# Designing a minibinder against YtrA

The binder covers a mostly helical face of YtrA, a helix-turn-helix transcriptional repressor from Planctomycetaceae, along with the strands and loops beside it. This surface mixes small nonpolar side chains with polar and positively charged ones.

Target sequence, possibly one domain of the protein: MQIQITTGSNVPIYKQIVEQVRQAVASGDLKEGDPLPSVRALANKLVINHNTVAKAYAHIVQEGIAVAQPGRGLFASAVRNIYSDSERQRRLQEAFDRFVSDVLSLGYTKDELSQFLHDKIADSVLIKE

Starting binder, 63 residues: PREFTPEELLTFLRYFENDDFDGAFRFFFGEDADEDDDGDFIDEEELYAFIHAQEEVKKILNQ

Structure prediction before any mutation:
């Protein structure tokens, strides 16, 4: 799991940590039951305040991304536990809107984009049936 | 970590009811807890106390 912090961002550091841990669980970089590093270890690695990592870890448990085992640490949750159905739909819509925005000036028609997406989804080895 | 009076517990629960994680964190640990230079060090025992409290509140709100 690789975490990178942007100190000049409008996004608080603790939220950057939460999102990157969520993505690591979602992508399988952290598997269900894998331990997260200790608060001290992560804070030292990222060279940030311990309390920022503690806050991130509390938020990670609150969102169901990890479970706490007192005396043992935090452990990654199953992928199915980290997003609700409504949140999955919202994130899918946002990703689609960004895709359209990024390619809008290229002049593709609806039919061309539809065919492109159909072909790419059909050829993807990452997307489940 | 401190013992909550019934009024403090309701205040803590209200933060989660309003989806205000930052408020709950500062209420539990103090207004300076999430500032880089001013917050008291939160050890693992205190972190687990907070996590336990938020899990109990979550059970109440989701029931």
């Amino acid at each position: 799991m690789q975490i990178q912090i942007t100190t000049g961002s409008n996004v608080p550091i603790y939220k950057q940590i939460v999102e990157q841990v969520r993505q690591a669980v979602a992508s399988g970089d952290l598997k269900e039951g894998d331990p997260l590093p200790s608060v001290r270890a992560l804070a030292n690695k990222l060279v940030i305040n311990h309390n920022t990592v503690a806050k991130a870890y509390a938020h990670i448990v609150q969102e169901g991304i990890a479970v706490a085992q007192p005396g043992r640490g935090l452990f990654a949750s199953a992928v199915r536990n980290i997003y609700s159905d409504s949140e999955r739909q919202r994130r899918l819509q946002e990703a689609f809107d960004r895709f359209v925005s990024d390619v809008l000036s290229l002049g593709y028609t609806k039919d061309e984009l539809s065919q492109f997406l159909h072909d790419k989804i059909a050829d993807s080895v990452l997307i489940k049936e | 970590p401190r013992e909550f009076t019934p009024e403090e517990l309701l205040t803590f629960l209200r933060y989660f009811e309003n989806d205000d994680f930052d408020g709950a964190f500062r209420f539990f640990f103090g207004e300076d807890a999430d500032e880089d230079d001013d917050g008291d060090f939160i050890d693992e025992e205190e972190l687990y106390a907070f996590i336990h409290a938020q899990e109990e509140v979550k059970k109440i709100l989701n029931q």

Every structure and outcome here is a computed prediction, and none has been tested by experiment. Each step makes replacements in the running best, which is initially the starting binder.

## Step 1

Q: How should the variant with D40->H, I42->S and Y48->M rank against the running best in predicted binding?

A: Far below it, with no reliable placement on the target. In the running best, binder loop residues D40 and I42 make backbone hydrogen bonds to target N51. Y48, on binder helix 3, rests against target A68 and P70 and hydrogen-bonds to the backbone of G73. Methionine lacks both ring and hydroxyl, a plausible cost, though the three effects cannot be separated.

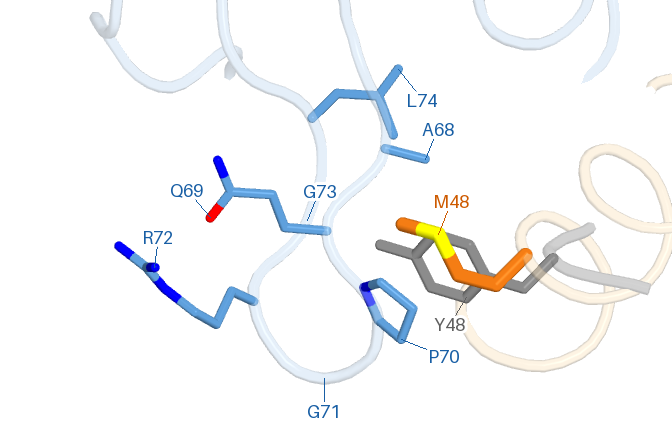
Y48->M near target A68, P70 and G73, with the old side chain gray, the new one orange and target residues blue. The close-ups each come from a single predicted structure, whose polar contacts are dashed; the description keeps to bonds found in a majority of the models.

## Step 2

Q: Does D22->Q help or hurt predicted binding?

A: It hurts badly. D22, on binder helix 2, packs against and hydrogen-bonds to target Y14 while forming a salt bridge with target K55. Neutral glutamine makes only a hydrogen bond to K55. A short, charged carboxylate seems suited to serving both partners at once.

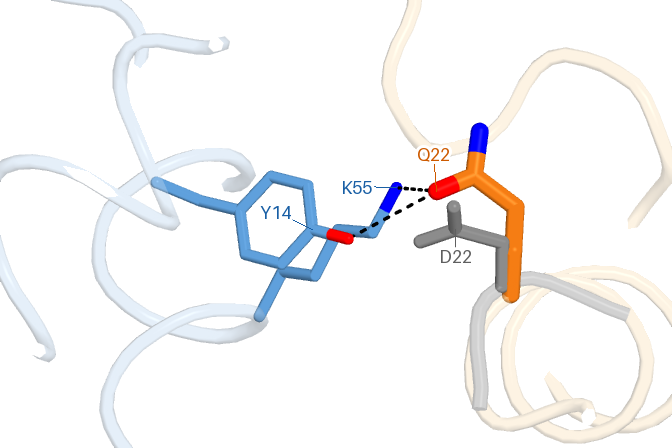
D22->Q beside target Y14 and K55.

## Step 3

Q: Is D40->N expected to improve, impair or maintain binding?

A: It likely maintains it, so the running best stays. This binder loop position bonds to target N51 through its backbone, and similarly sized asparagine preserves that bond. The negative charge appears dispensable.

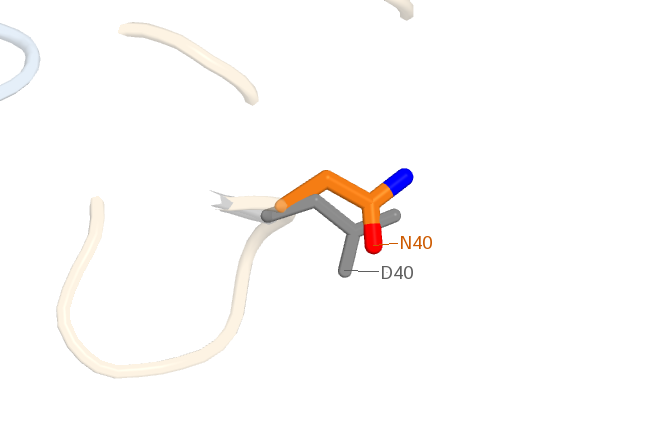
D40->N, with no target residue close enough to be drawn.

## Step 4

Q: With F21->E, F25->H and D40->N, would the binder be predicted to lose its grip?

A: Yes, severely, and no dependable pose emerges. On binder helix 2, F21 ordinarily nestles among target Y14, K55, A58 and H59, while F25 lies against K55. Since D40->N is harmless alone, suspicion falls on swapping these nonpolar rings for polar side chains.

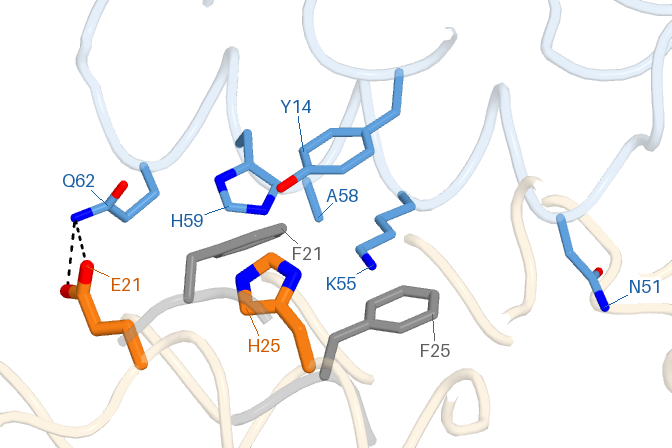
F21->E and F25->H near target Y14, K55, A58 and H59.

## Step 5

Q: Does the variant with E44->R, I51->T and Q54->A gain or lose predicted affinity?

A: It loses a great deal. All three sit on binder helix 3. E44 only grazes target S38, whereas arginine hydrogen-bonds to the backbone of target G71. But where I51 covers target A58, V61 and A68, smaller, polar threonine reaches only V61. Alanine also gives up Q54's hydrogen bond to the target A58 backbone and most of its contact with Q62. The new bond apparently cannot offset the thinner packing.

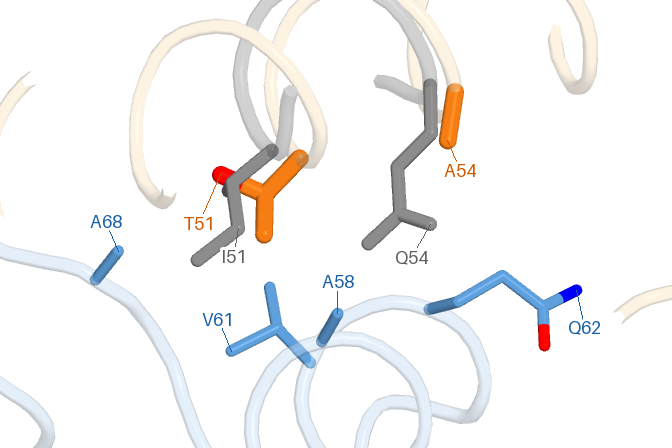
I51->T and Q54->A facing target A58, V61, Q62 and A68.

## Step 6

Q: Would discarding the variant with F21->N, G39->T and F41->W mean missing a better predicted binder?

A: No, it fares far worse, and its position on the target is uncertain. Asparagine removes binder F21's broad ring. In the binder loop, G39 (brushing target N51) and F41 (against target H50) both grow bulkier. Lost packing or a crowded loop could be responsible.

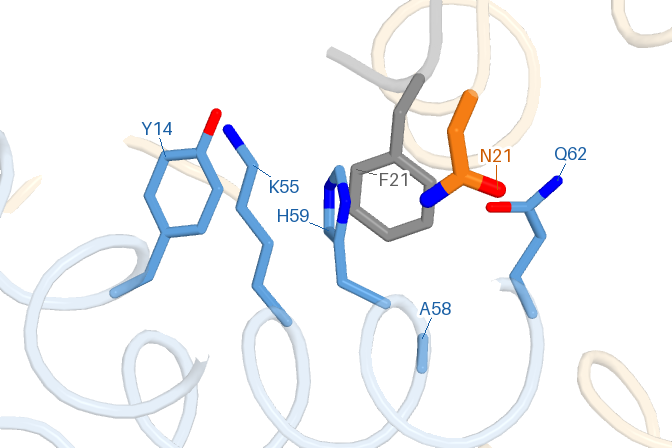
F21->N among target Y14, K55, A58, H59 and Q62.

## Step 7

Q: Where should F21->L rank against the running best in predicted binding?

A: Far below it. Leucine still meets target A58 and H59 and adds Q62, but loses Y14 and K55. Neighboring binder D22 stops packing on target Y14 too. Being nonpolar is apparently not enough here, and phenylalanine's flat ring seems to span the site better.

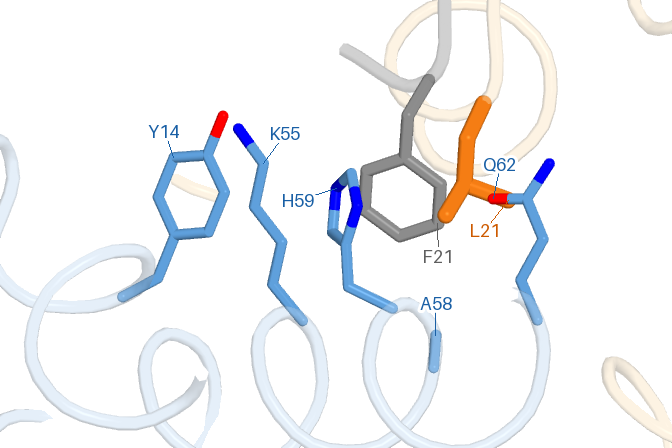
F21->L among target Y14, K55, A58, H59 and Q62.

## Step 8

Q: Are F16->R, D37->P and F41->D together predicted to help or hurt?

A: They help, and all three carry forward into the new running best. On binder helix 1, arginine skims target Q62 as phenylalanine did. In the loop, proline lightly touches target N49, where D37 had no lasting contact, and D41 retains F41's packing on target H50. Binder F21 now reaches target Q62, binder D34 packs on target N51, and binder Q54 trades its earlier contacts for a hydrogen bond to Q62.

Proline may stiffen the loop, and aspartate may suit the positive target R40 nearby, but no single replacement can be credited.

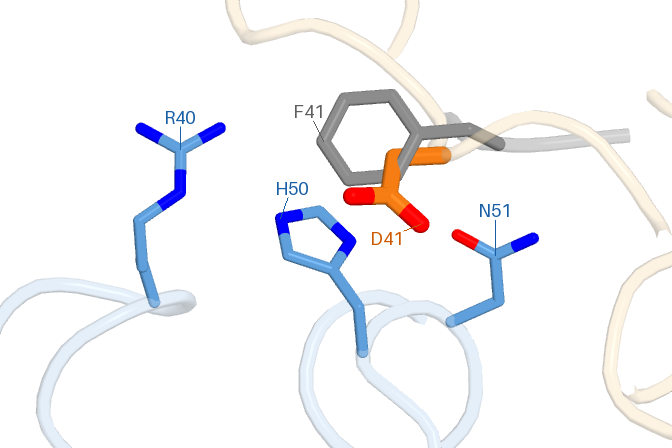
F41->D near target R40, H50 and N51.

## Step 9

Q: Are F21->P, I42->L and Q54->N expected to improve, impair or maintain binding?

A: They likely impair it greatly, leaving no trustworthy pose. Proline removes binder F21's aromatic ring and may distort helix 2. Leucine reshapes the side chain that binder I42 sets against target N51 and A54, and asparagine shortens the one bonding to target Q62. Any of these could contribute.

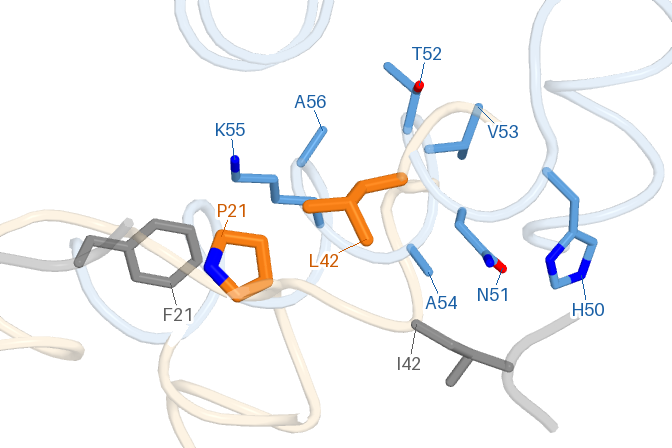
F21->P and I42->L laid onto the earlier design's pose, near target N51, A54 and K55.

## Step 10

Q: Would F21->Y, D41->F and I42->Y loosen the predicted grip?

A: Yes, sharply, and the binder finds no convincing placement. D41->F restores the starting residue beside target H50. Tyrosine adds a hydroxyl to binder F21's well-surrounded ring and considerable bulk where binder I42 meets target N51 and A54. Crowding is plausible, though neither tyrosine is tested alone.

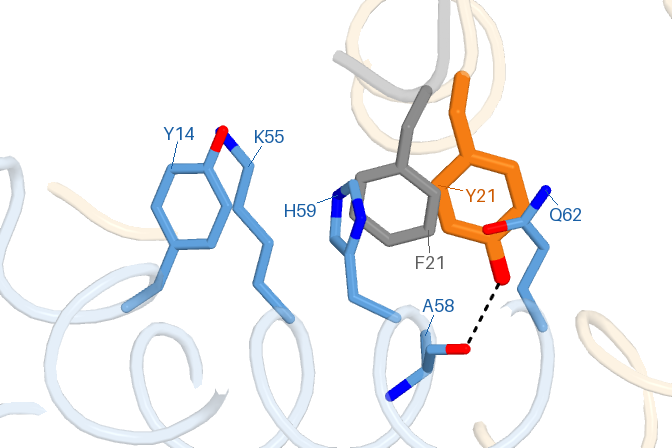
F21->Y among target Y14, K55, A58, H59 and Q62.

## Step 11

Q: Does E31->F gain or lose predicted affinity?

A: It loses affinity. Binder loop residue E31 has no persistent target contact, while phenylalanine packs on target N51, and binder D32 gains a salt bridge to target K55. However, binder A33 exchanges its backbone hydrogen bond to N51 for packing, and binder D34 stops packing on N51 and K55. The ring seems to disturb a loop that already fits.

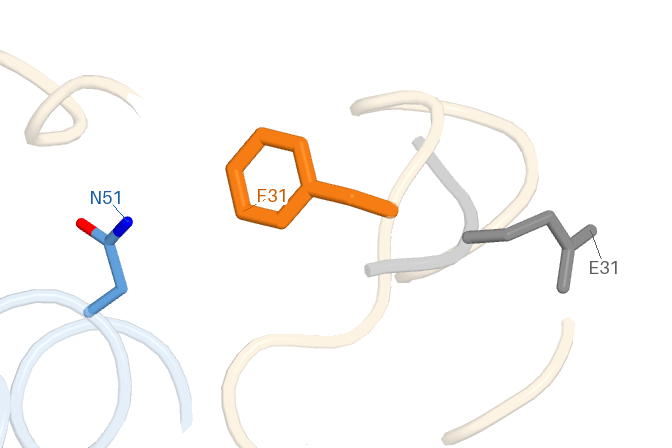
E31->F beside target N51.

## Step 12

Q: Would passing over L47->R, I51->N and E55->D mean missing a better predicted binder?

A: No, predicted binding falls steeply, with no settled pose. On binder helix 3, L47 normally covers target A54, I51 covers target A58, V61 and A68, and E55 just brushes V61. Charged arginine and polar asparagine probably suit that nonpolar patch poorly, though their effects are not isolated.

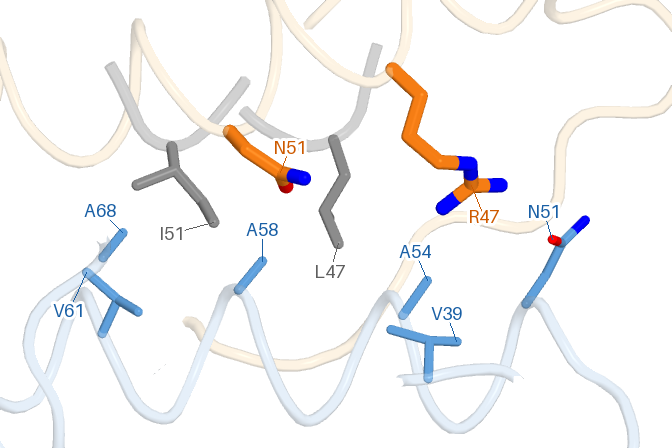
I51->N and L47->R laid onto the earlier design's pose, near target A54, A58, V61 and A68.

## Step 13

Q: How should the variant with D34->F, D40->Y and I51->L rank in predicted binding?

A: Far below the running best. Phenylalanine still touches target K55 but loses D34's salt bridge there and its packing on target N51. Tyrosine lacks D40's backbone bond to N51, and leucine keeps target A58 and V61 but misses A68. The binder shifts, forming new backbone hydrogen bonds while its F21 loses packing on target Y14 and K55 and its D22 loses the bond to Y14. The new arrangement seems a poor trade.

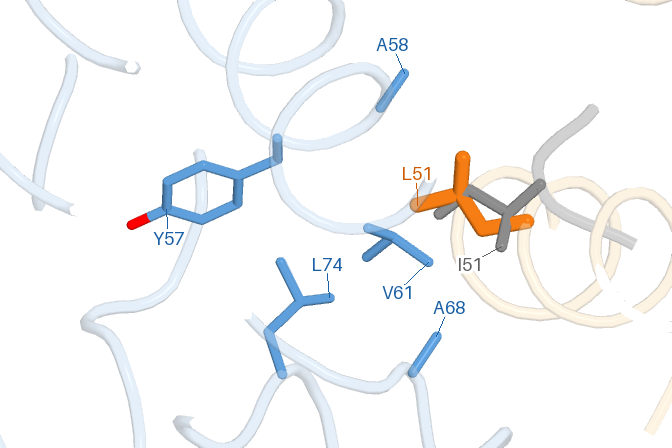
I51->L near target A58, V61 and A68.

## Step 14

Q: Do F25->W, D41->N and Y48->R help or hurt predicted binding?

A: They hurt badly, and no credible pose remains. Tryptophan enlarges the binder ring against target K55, and asparagine removes a charge beside target H50. Arginine replaces the binder ring resting on target A68 and P70. As in step 1, losing Y48 is a suspect without being isolated.

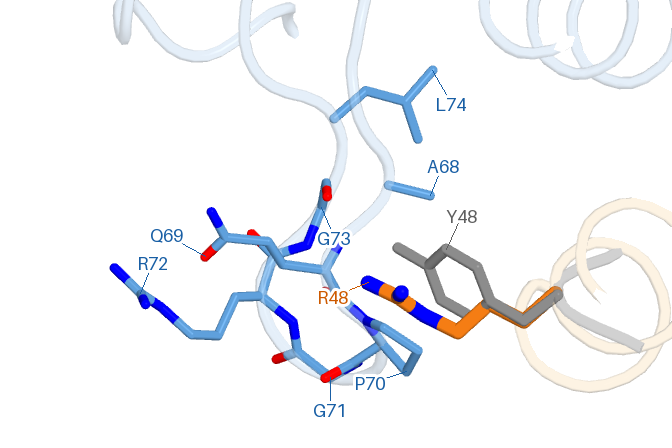
Y48->R laid onto the earlier design's pose, near target A68, P70 and G73.

## Step 15

Q: Is E56->I expected to improve, impair or maintain binding?

A: It likely improves it, and the variant becomes the running best. Neither side chain at this position on binder helix 3 holds a lasting target contact, and binder Q54 even loses its hydrogen bond to target Q62. The contacts do not explain the gain, which might arise within the binder itself.

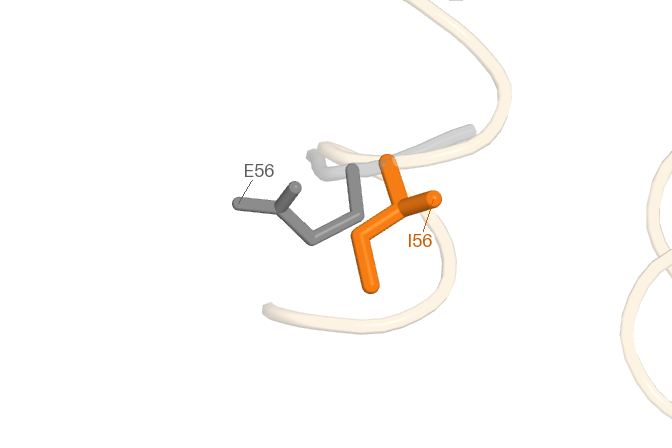
E56->I, with no target residue close enough to be drawn.

## Step 16

Q: Would R16->L loosen the predicted grip?

A: Yes, greatly. In the running best, R16 on binder helix 1 packs against target Q62, which shorter leucine only grazes. Binder F21 loses Q62 and binder I51 loses target A58, although binder L47 and K58 pick up packing on those residues. Arginine's long, polar-tipped side chain may help seat this edge of the interface.

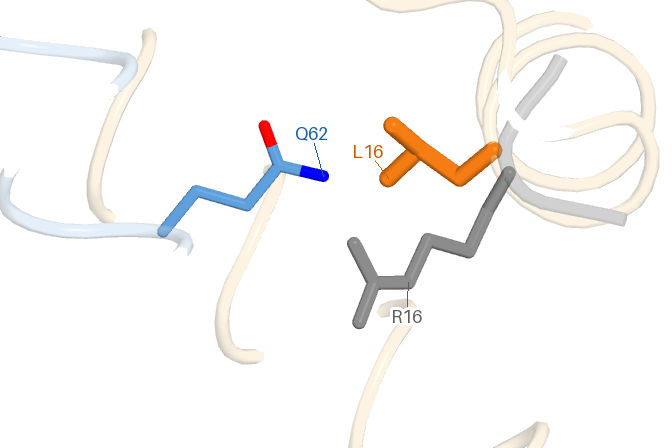
R16->L beside target Q62.

## The resulting design

The overall best comes from step 15 and carries F16->R, D37->P, F41->D and E56->I. It is predicted to bind far better than the starting binder, with a confidently modelled interface in which binder D41 also forms a salt bridge with target R40.

Final sequence: PREFTPEELLTFLRYRENDDFDGAFRFFFGEDADEDPDGDDIDEEELYAFIHAQEIVKKILNQ

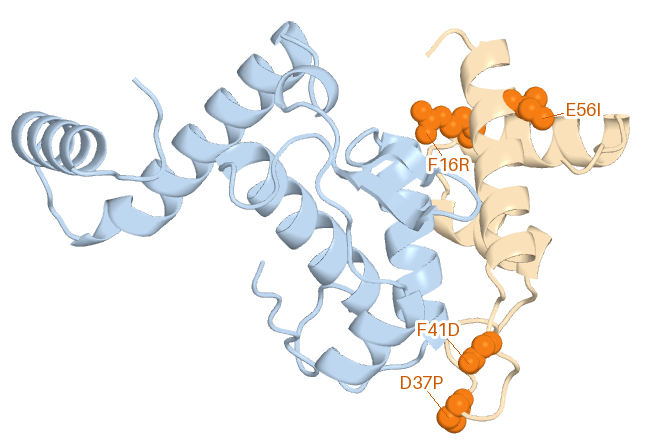
The final complex, with the target pale blue, the binder pale orange and side chains that differ from the start as orange spheres.

## What the predictions favor on this target

Around target Y14 and K55, the predictions favor phenylalanine at binder position 21 and aspartate at 22, since even the conservative replacements tried there are costly. Arginine is preferred to leucine at binder position 16, beside target Q62.

Evidence from combined replacements is less specific. It favors nonpolar L47 and I51 over the target's A54, A58, V61 and A68 patch, with binder Y48 against target P70 and bonded to the G73 backbone. It also supports binder F25 and D34 at target K55, and binder D41 near target R40.

Target N51 appears to want backbone hydrogen bonds from binder A33, D40 and I42, with asparagine acceptable at 40. The predictions argue against bulky additions that rearrange this loop, polar side chains on the nonpolar patch, and new contacts gained at the expense of those at target Y14, N51 and K55.